# Editing a nanobody against a bacterial OB-fold protein

The starting design is a 124-residue nanobody modelled against strands and neighbouring loops of an OB-fold domain-containing protein from a Gammaproteobacteria bacterium.

Target: MNLKPSLITFILAACFSGNVLAQYTGPTTGQMHHLKEILEDSKDEQQVRIKGYLIEKTGDETYLFESDNHVISVEIEQEDFPRQEFNETHLIEITGEVDRDKGEQPEIEVDSITIVK

Starting design: QVQLVESGGGLVQAGGSLTLSCVASGRTHLIKFMGWFRQAPGKEREFVAAINWSDGSTNYADSVKGRFTISRDDAKNTVYLQMNSLKPEETAVYYCAAIYLWVDPELSPEYLYWGQGTQVTVSS

Predicted structure:
Amino acid sequence: MNLKPSLITFILAACFSGNVLAQYTGPTTGQMHHLKEILEDSKDEQQVRIKGYLIEKTGDETYLFESDNHVISVEIEQEDFPRQEFNETHLIEITGEVDRDKGEQPEIEVDSITIVK
Amino acid sequence: QVQLVESGGGLVQAGGSLTLSCVASGRTHLIKFMGWFRQAPGKEREFVAAINWSDGSTNYADSVKGRFTISRDDAKNTVYLQMNSLKPEETAVYYCAAIYLWVDPELSPEYLYWGQGTQVTVSS
Repeated sequence: MNLKPSLITFILAACFSGNVLAQYTGPTTGQMHHLKEILEDSKDEQQVRIKGYLIEKTGDETYLFESDNHVISVEIEQEDFPRQEFNETHLIEITGEVDRDKGEQPEIEVDSITIVK
Repeated sequence: QVQLVESGGGLVQAGGSLTLSCVASGRTHLIKFMGWFRQAPGKEREFVAAINWSDGSTNYADSVKGRFTISRDDAKNTVYLQMNSLKPEETAVYYCAAIYLWVDPELSPEYLYWGQGTQVTVSS
């Protein structure tokens, strides 16, 4: 009866890492796909997958994203950019989560970017 | 992304009228609101009027209601500010501004694009 705390902690960490890394990365049910609906109807932490354009950099990690004549502010960490360069003329697909702070317009915290063409 | 060019400023007698114009160019199809702000010497920039590009609804500062009218010409990408019954305290630089986002159009920090301004001087 000498279970070491480090063994239990190590097992839990391995379980988290393994399960997270093996997940399906394609389309999922419950994502919102249209920016108009995201702006009007989304809740905090709502999952999104939308196509559009990064039309302007507004801060260190912030940009404007346009889709179907609607615009939202997005946060993109440097590590989440693809290695292939792109600009405001390239159609991209982003995935991420809605961030709604009380009293502010919703933003998207971007998880991934794929250049569509 | 949007350039805004104001015109129509000048000198006018108290009680007179003046029409300001603002022509937008660039990505104008993304505009959600167009607005007018003004800044008198030594004062903070203040809201005057805004128009919702989607439904044409308008907002006015209380100090200008009934005397000022904001309107738009979609074909020319132009917004107008008709100013009637002008008062000397309305002497200011008037700025046209635009927002792409669905935010409060009365708040100047929400506007991302600004014209360079046009001077309006109302003499006693």

Numbering is sequential along each chain, not an antibody scheme. In the binder's CDR1, Arg27 rests on target Ile55, His29 on Asn69, and Leu30 on Glu66, Asn69 and Val71, while Lys32 hydrogen-bonds to the Asn69 backbone. In CDR3, Tyr100 covers target Ile55 and Val71, Leu101 meets Val71, Ile72 and Gln105, Leu112 touches Leu64, and Tyr113 hydrogen-bonds to Glu56. Framework Gln1 hydrogen-bonds to the backbone of target Ile55.

All structures and outcomes here come from computation, not experiment.

## Round 1

Changing leucine 30 to tyrosine and tryptophan 102 to phenylalanine is strongly disfavored by the calculation. Leu30 lay against target Glu66, Asn69 and Val71, and Trp102 grazed Gln105, but the variant cannot be placed reliably. Tyrosine may be too bulky here, though either edit could be responsible.

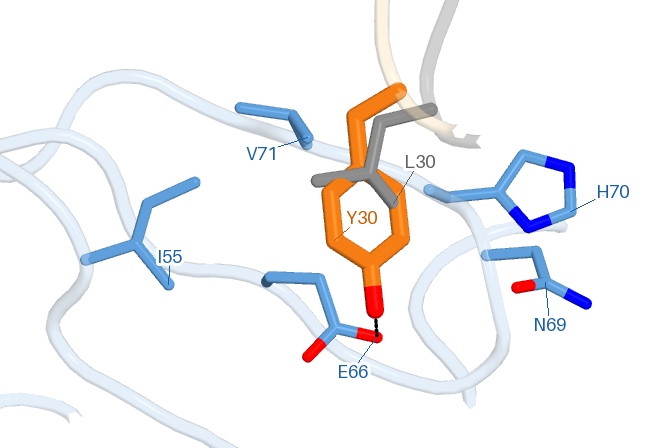
Leucine 30 to tyrosine near target Glu66, Asn69 and Val71, with the old side chain gray, the new orange and target residues blue. Each close-up shows one of several predicted models, with close polar atoms joined by dashes; a bond that most other predictions lack is treated as absent in the text.

## Round 2

With leucine 101 to phenylalanine and valine 103 to threonine, predicted affinity rises, and this becomes the running best. Phe101 keeps leucine's contacts and adds target Leu64, while Thr103 settles against Gln105, which valine only brushed. Binder Tyr100 loses target Ile55, and binder Leu112 loses Leu64. The ring plausibly fills the hydrophobic patch better, and threonine suits a polar neighbour, but their contributions cannot be separated.

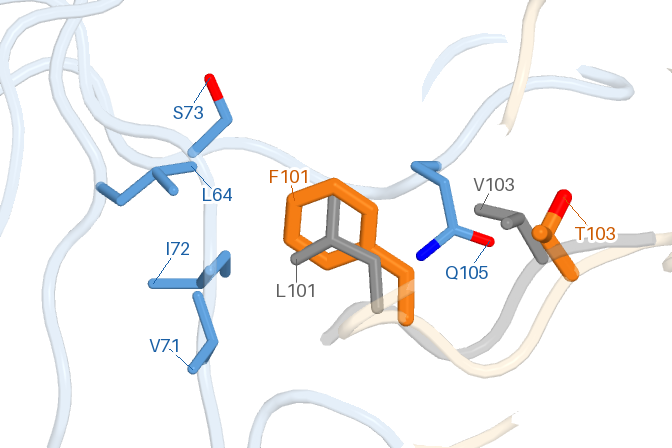
Leucine 101 to phenylalanine and valine 103 to threonine beside target Leu64, Val71, Ile72 and Gln105.

## Round 3

Tryptophan 102 to histidine with glutamate 110 to proline weakens the modelled interaction. His102 grazes target Gln105 as tryptophan did, whereas Pro110 gives up glutamate's faint contact there. Binder Lys32 also loses its hydrogen bond to target Asn69, so the edits may shift how the nanobody sits.

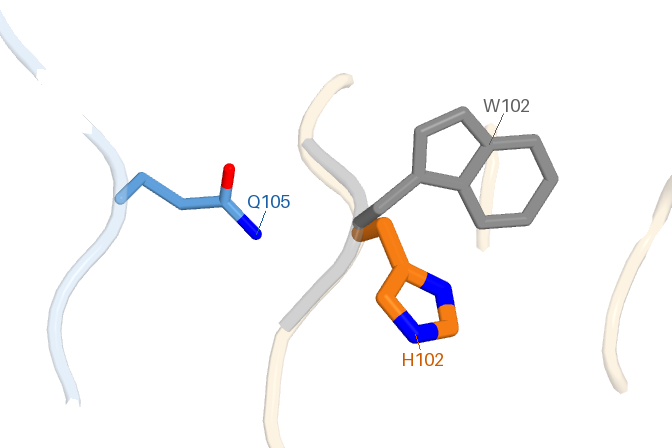
Tryptophan 102 to histidine beside target Gln105.

## Round 4

Arginine 27 to leucine with tyrosine 100 to aspartate is predicted to be very damaging. Arg27 lay on target Ile55 and Tyr100 on Leu64 and Val71; now no dependable arrangement emerges. A carboxylate would probably be costly to bury against these nonpolar residues.

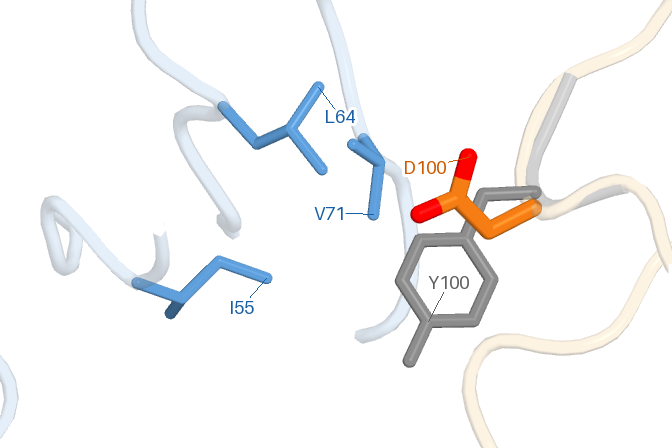
Tyrosine 100 to aspartate, laid onto the earlier design's pose, with target Ile55, Leu64 and Val71.

## Round 5

After arginine 27 to isoleucine and tyrosine 100 to phenylalanine, predicted affinity falls sharply. The same contacts are at stake, and the placement again becomes uncertain. Since phenylalanine retains the ring, the result suggests that tyrosine's hydroxyl, Arg27 or both matter.

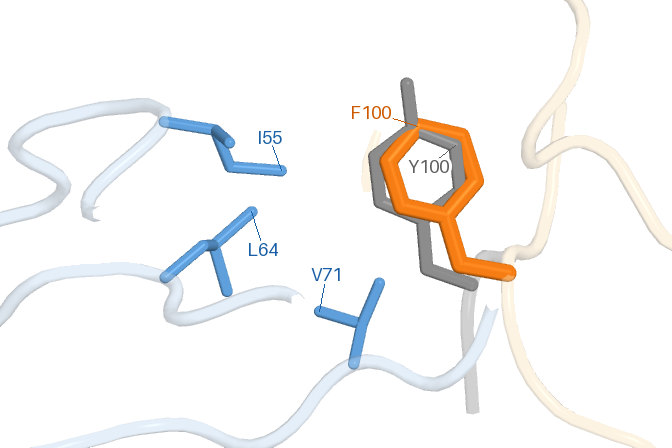
Tyrosine 100 to phenylalanine near target Ile55, Leu64 and Val71.

## Round 6

Lysine 32 to tyrosine with phenylalanine 101 to valine is disfavored by the calculation. Lys32 bonded to the target's Asn69 backbone and Phe101 spanned Leu64, Val71, Ile72 and Gln105; the new contacts are unresolved. Tyrosine may not reproduce that bond, and valine may be too short for the patch.

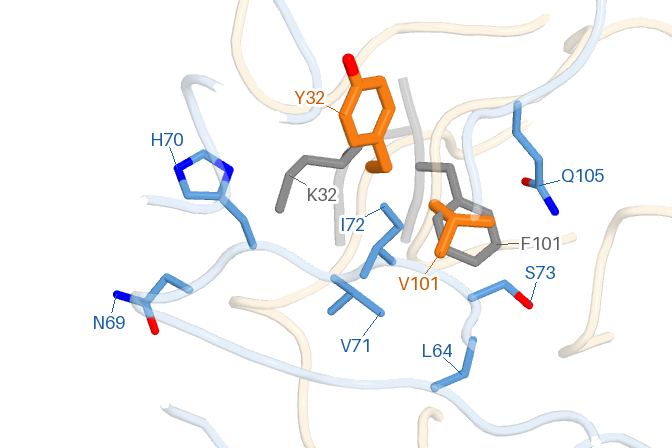
Phenylalanine 101 to valine and lysine 32 to tyrosine with target Leu64, Asn69, Val71 and Gln105.

## Round 7

Changing leucine 30 to threonine and phenylalanine 101 to arginine makes the modelled interaction much weaker. Both original side chains touched target Val71, and without them the binder finds no convincing position. Polar and charged replacements probably cover this nonpolar surface poorly.

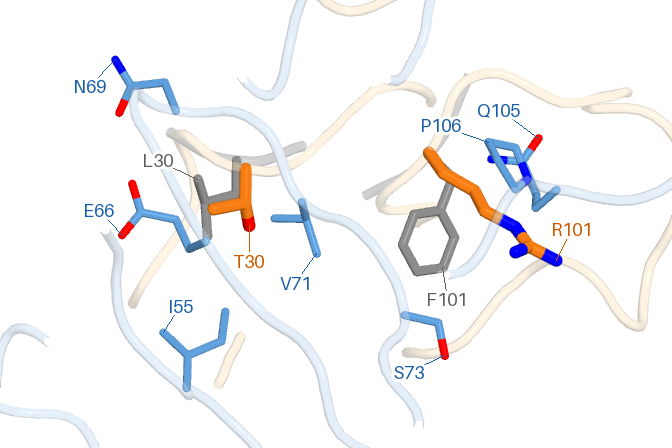
Phenylalanine 101 to arginine and leucine 30 to threonine, laid onto the earlier design's pose, with target Glu66, Asn69, Val71 and Gln105.

## Round 8

Arginine 27 to lysine with phenylalanine 101 to tyrosine is strongly disfavored by the calculation. The prediction is too uncertain to show whether contacts with target Ile55 and the Val71 patch survive. Even conservative edits carry risks: lysine lacks arginine's flat guanidinium, and tyrosine may bury an unpaired hydroxyl.

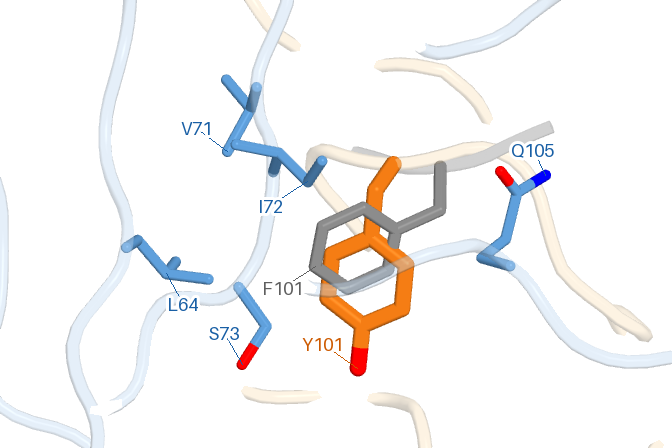
Phenylalanine 101 to tyrosine among target Leu64, Val71, Ile72 and Gln105.

## Round 9

With leucine 30 to serine and phenylalanine 101 to tryptophan, predicted affinity falls. Ser30 hydrogen-bonds to target Glu66 and the Asn69 backbone but leaves Val71, and Trp101 loses Ile72. Binder Arg27 gains a salt bridge to target Glu66, and binder Tyr100 regains Ile55. These additions apparently fail to repay the lost hydrophobic packing.

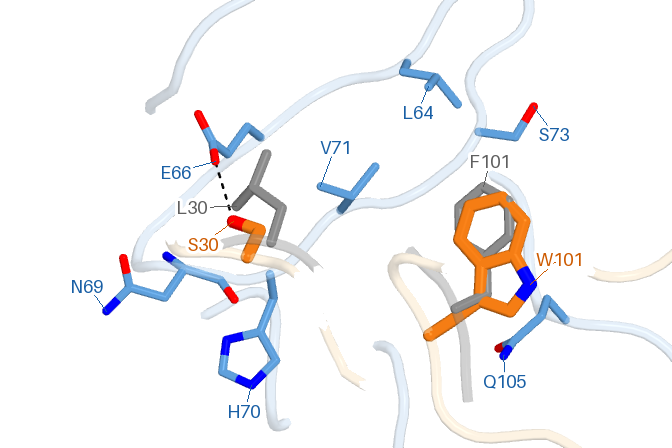
Leucine 30 to serine and phenylalanine 101 to tryptophan with target Leu64, Glu66, Asn69 and Val71.

## Round 10

Isoleucine 99 to threonine is predicted to be highly advantageous and joins the round 2 edits in the running best. Neither residue makes lasting contact with the target, but binder Thr103 gains a hydrogen bond to target Gln105. The effect is presumably indirect, perhaps through the shape of CDR3.

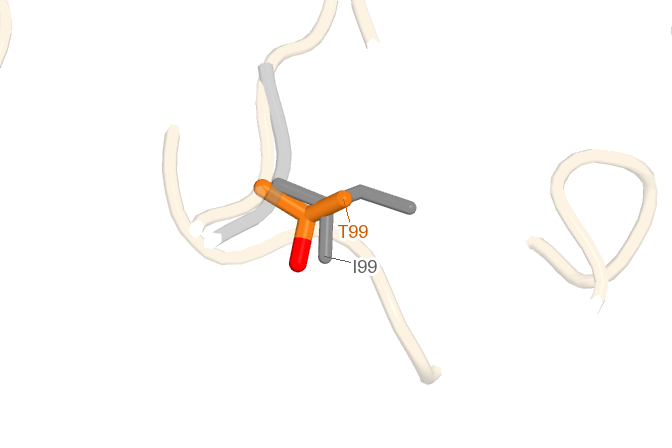
Isoleucine 99 to threonine, with no target residue close enough to draw.

## Round 11

Glutamate 110 to leucine with tyrosine 113 to lysine greatly weakens the modelled interaction. Glu110 only skimmed target Gln105, whereas Tyr113 lay against Glu56 and hydrogen-bonded to it. The variant has no trustworthy placement. Losing tyrosine seems the likelier cause, even though lysine's charge complements Glu56.

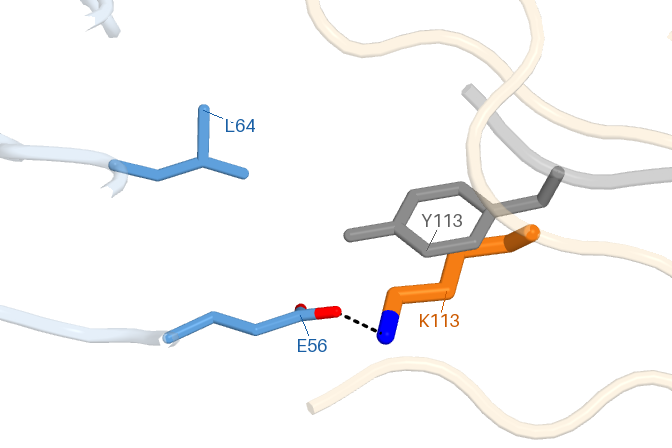
Tyrosine 113 to lysine near target Glu56 and Leu64.

## Round 12

With proline 109 to lysine and glutamate 110 to tryptophan, the modelled interaction gets stronger, and both edits enter the running best. Where proline had no stable contact, Lys109 forms a salt bridge with target Glu104. Trp110 lies across target Glu104 and Gln105, replacing a marginal contact. Charge complementarity and broader packing may both help.

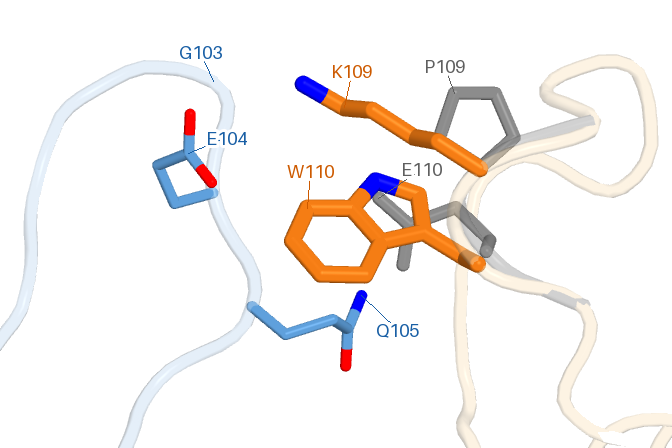
Proline 109 to lysine and glutamate 110 to tryptophan beside target Gly103, Glu104 and Gln105.

## Round 13

Aspartate 104 to asparagine with serine 108 to glutamate is predicted to be tolerated, without gain, so the running best stands. Neither binder position engages the target steadily before or after, which may explain the indifference.

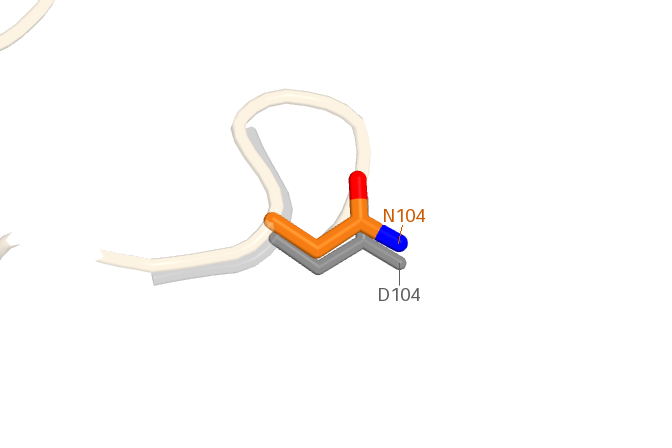
Aspartate 104 to asparagine, with no target residue near enough to show.

## Round 14

Aspartate 104 to asparagine alone leaves predicted affinity about level and is not kept. Again, neither side chain holds a target contact. This suggests that round 13 concealed no large opposing effects.

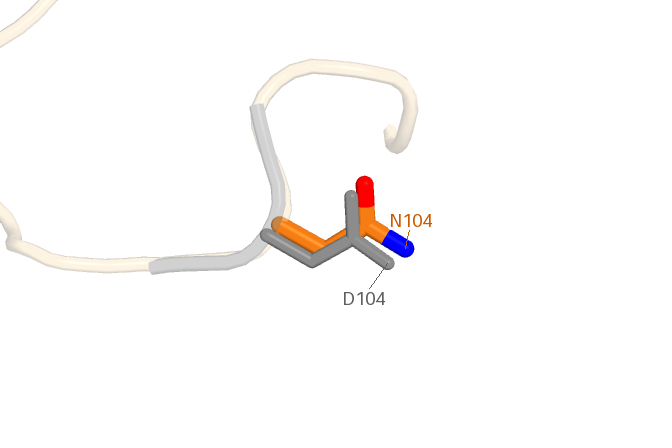
Aspartate 104 to asparagine, with no target residue within drawing range.

## Round 15

Phenylalanine 101 to leucine with tyrosine 113 to asparagine is predicted to be severely damaging. One ring leaves the target's Val71 patch and the other leaves Glu56, and the binding arrangement becomes doubtful. Leucine sat on that patch in the starting design, which casts suspicion on the short Asn113, though both edits may contribute.

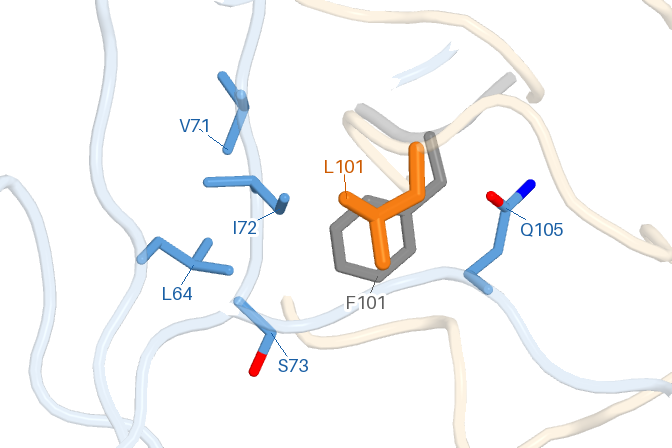
Phenylalanine 101 to leucine near target Leu64, Val71, Ile72 and Gln105.

## Round 16

On changing tyrosine 100 to leucine, predicted affinity falls steeply. In the running best, Tyr100 covers target Ile55, Leu64 and Val71; leucine reaches only Val71. Binder Leu112 regains target Leu64 without rescuing the design. This single edit suggests that hydrophobicity is insufficient without tyrosine's reach or hydroxyl.

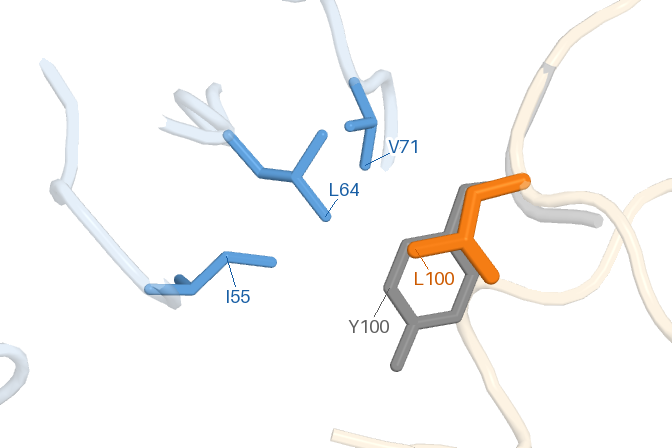
Tyrosine 100 to leucine with target Ile55, Leu64 and Val71.

## The final design

The overall best is the round 12 design, which has a confidently modelled interface and is strongly favored over the start. It carries Thr99, Phe101, Thr103, Lys109 and Trp110.

Final design: QVQLVESGGGLVQAGGSLTLSCVASGRTHLIKFMGWFRQAPGKEREFVAAINWSDGSTNYADSVKGRFTISRDDAKNTVYLQMNSLKPEETAVYYCAATYFWTDPELSKWYLYWGQGTQVTVSS

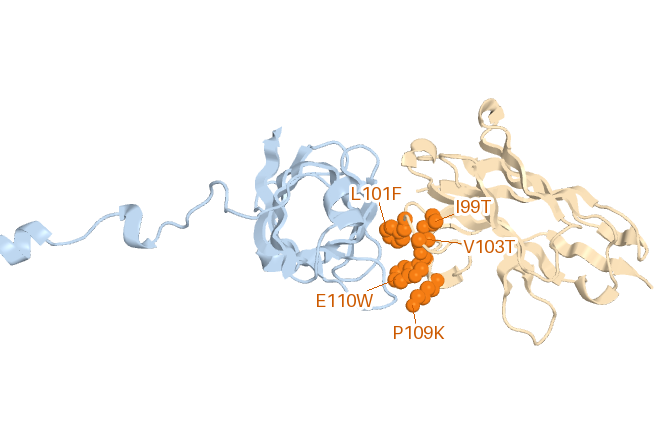
The final complex, target pale blue and binder pale orange, with side chains that differ from the start as orange spheres.

## What this target wants

The predictions favor aromatic cover for the target's hydrophobic strands: binder Tyr100 over Ile55, Leu64 and Val71, and Phe101 over Leu64, Val71 and Ile72. Around this core, they favor keeping binder Arg27 on target Ile55, nonpolar Leu30 on Val71, and hydrogen bonds from Lys32 to Asn69 and Tyr113 to Glu56, although these positions were edited only in pairs.

At the target's Glu104 and Gln105 loop, the favored binder offers a positive charge at 109, a broad ring at 110 and a small hydrogen-bonding side chain at 103, with threonine at 99 apparently helping indirectly.

The predictions argue against replacing Tyr100 or Tyr113, putting smaller, larger or more polar residues in place of Phe101, and trading nonpolar packing around target Val71 for extra polar bonds.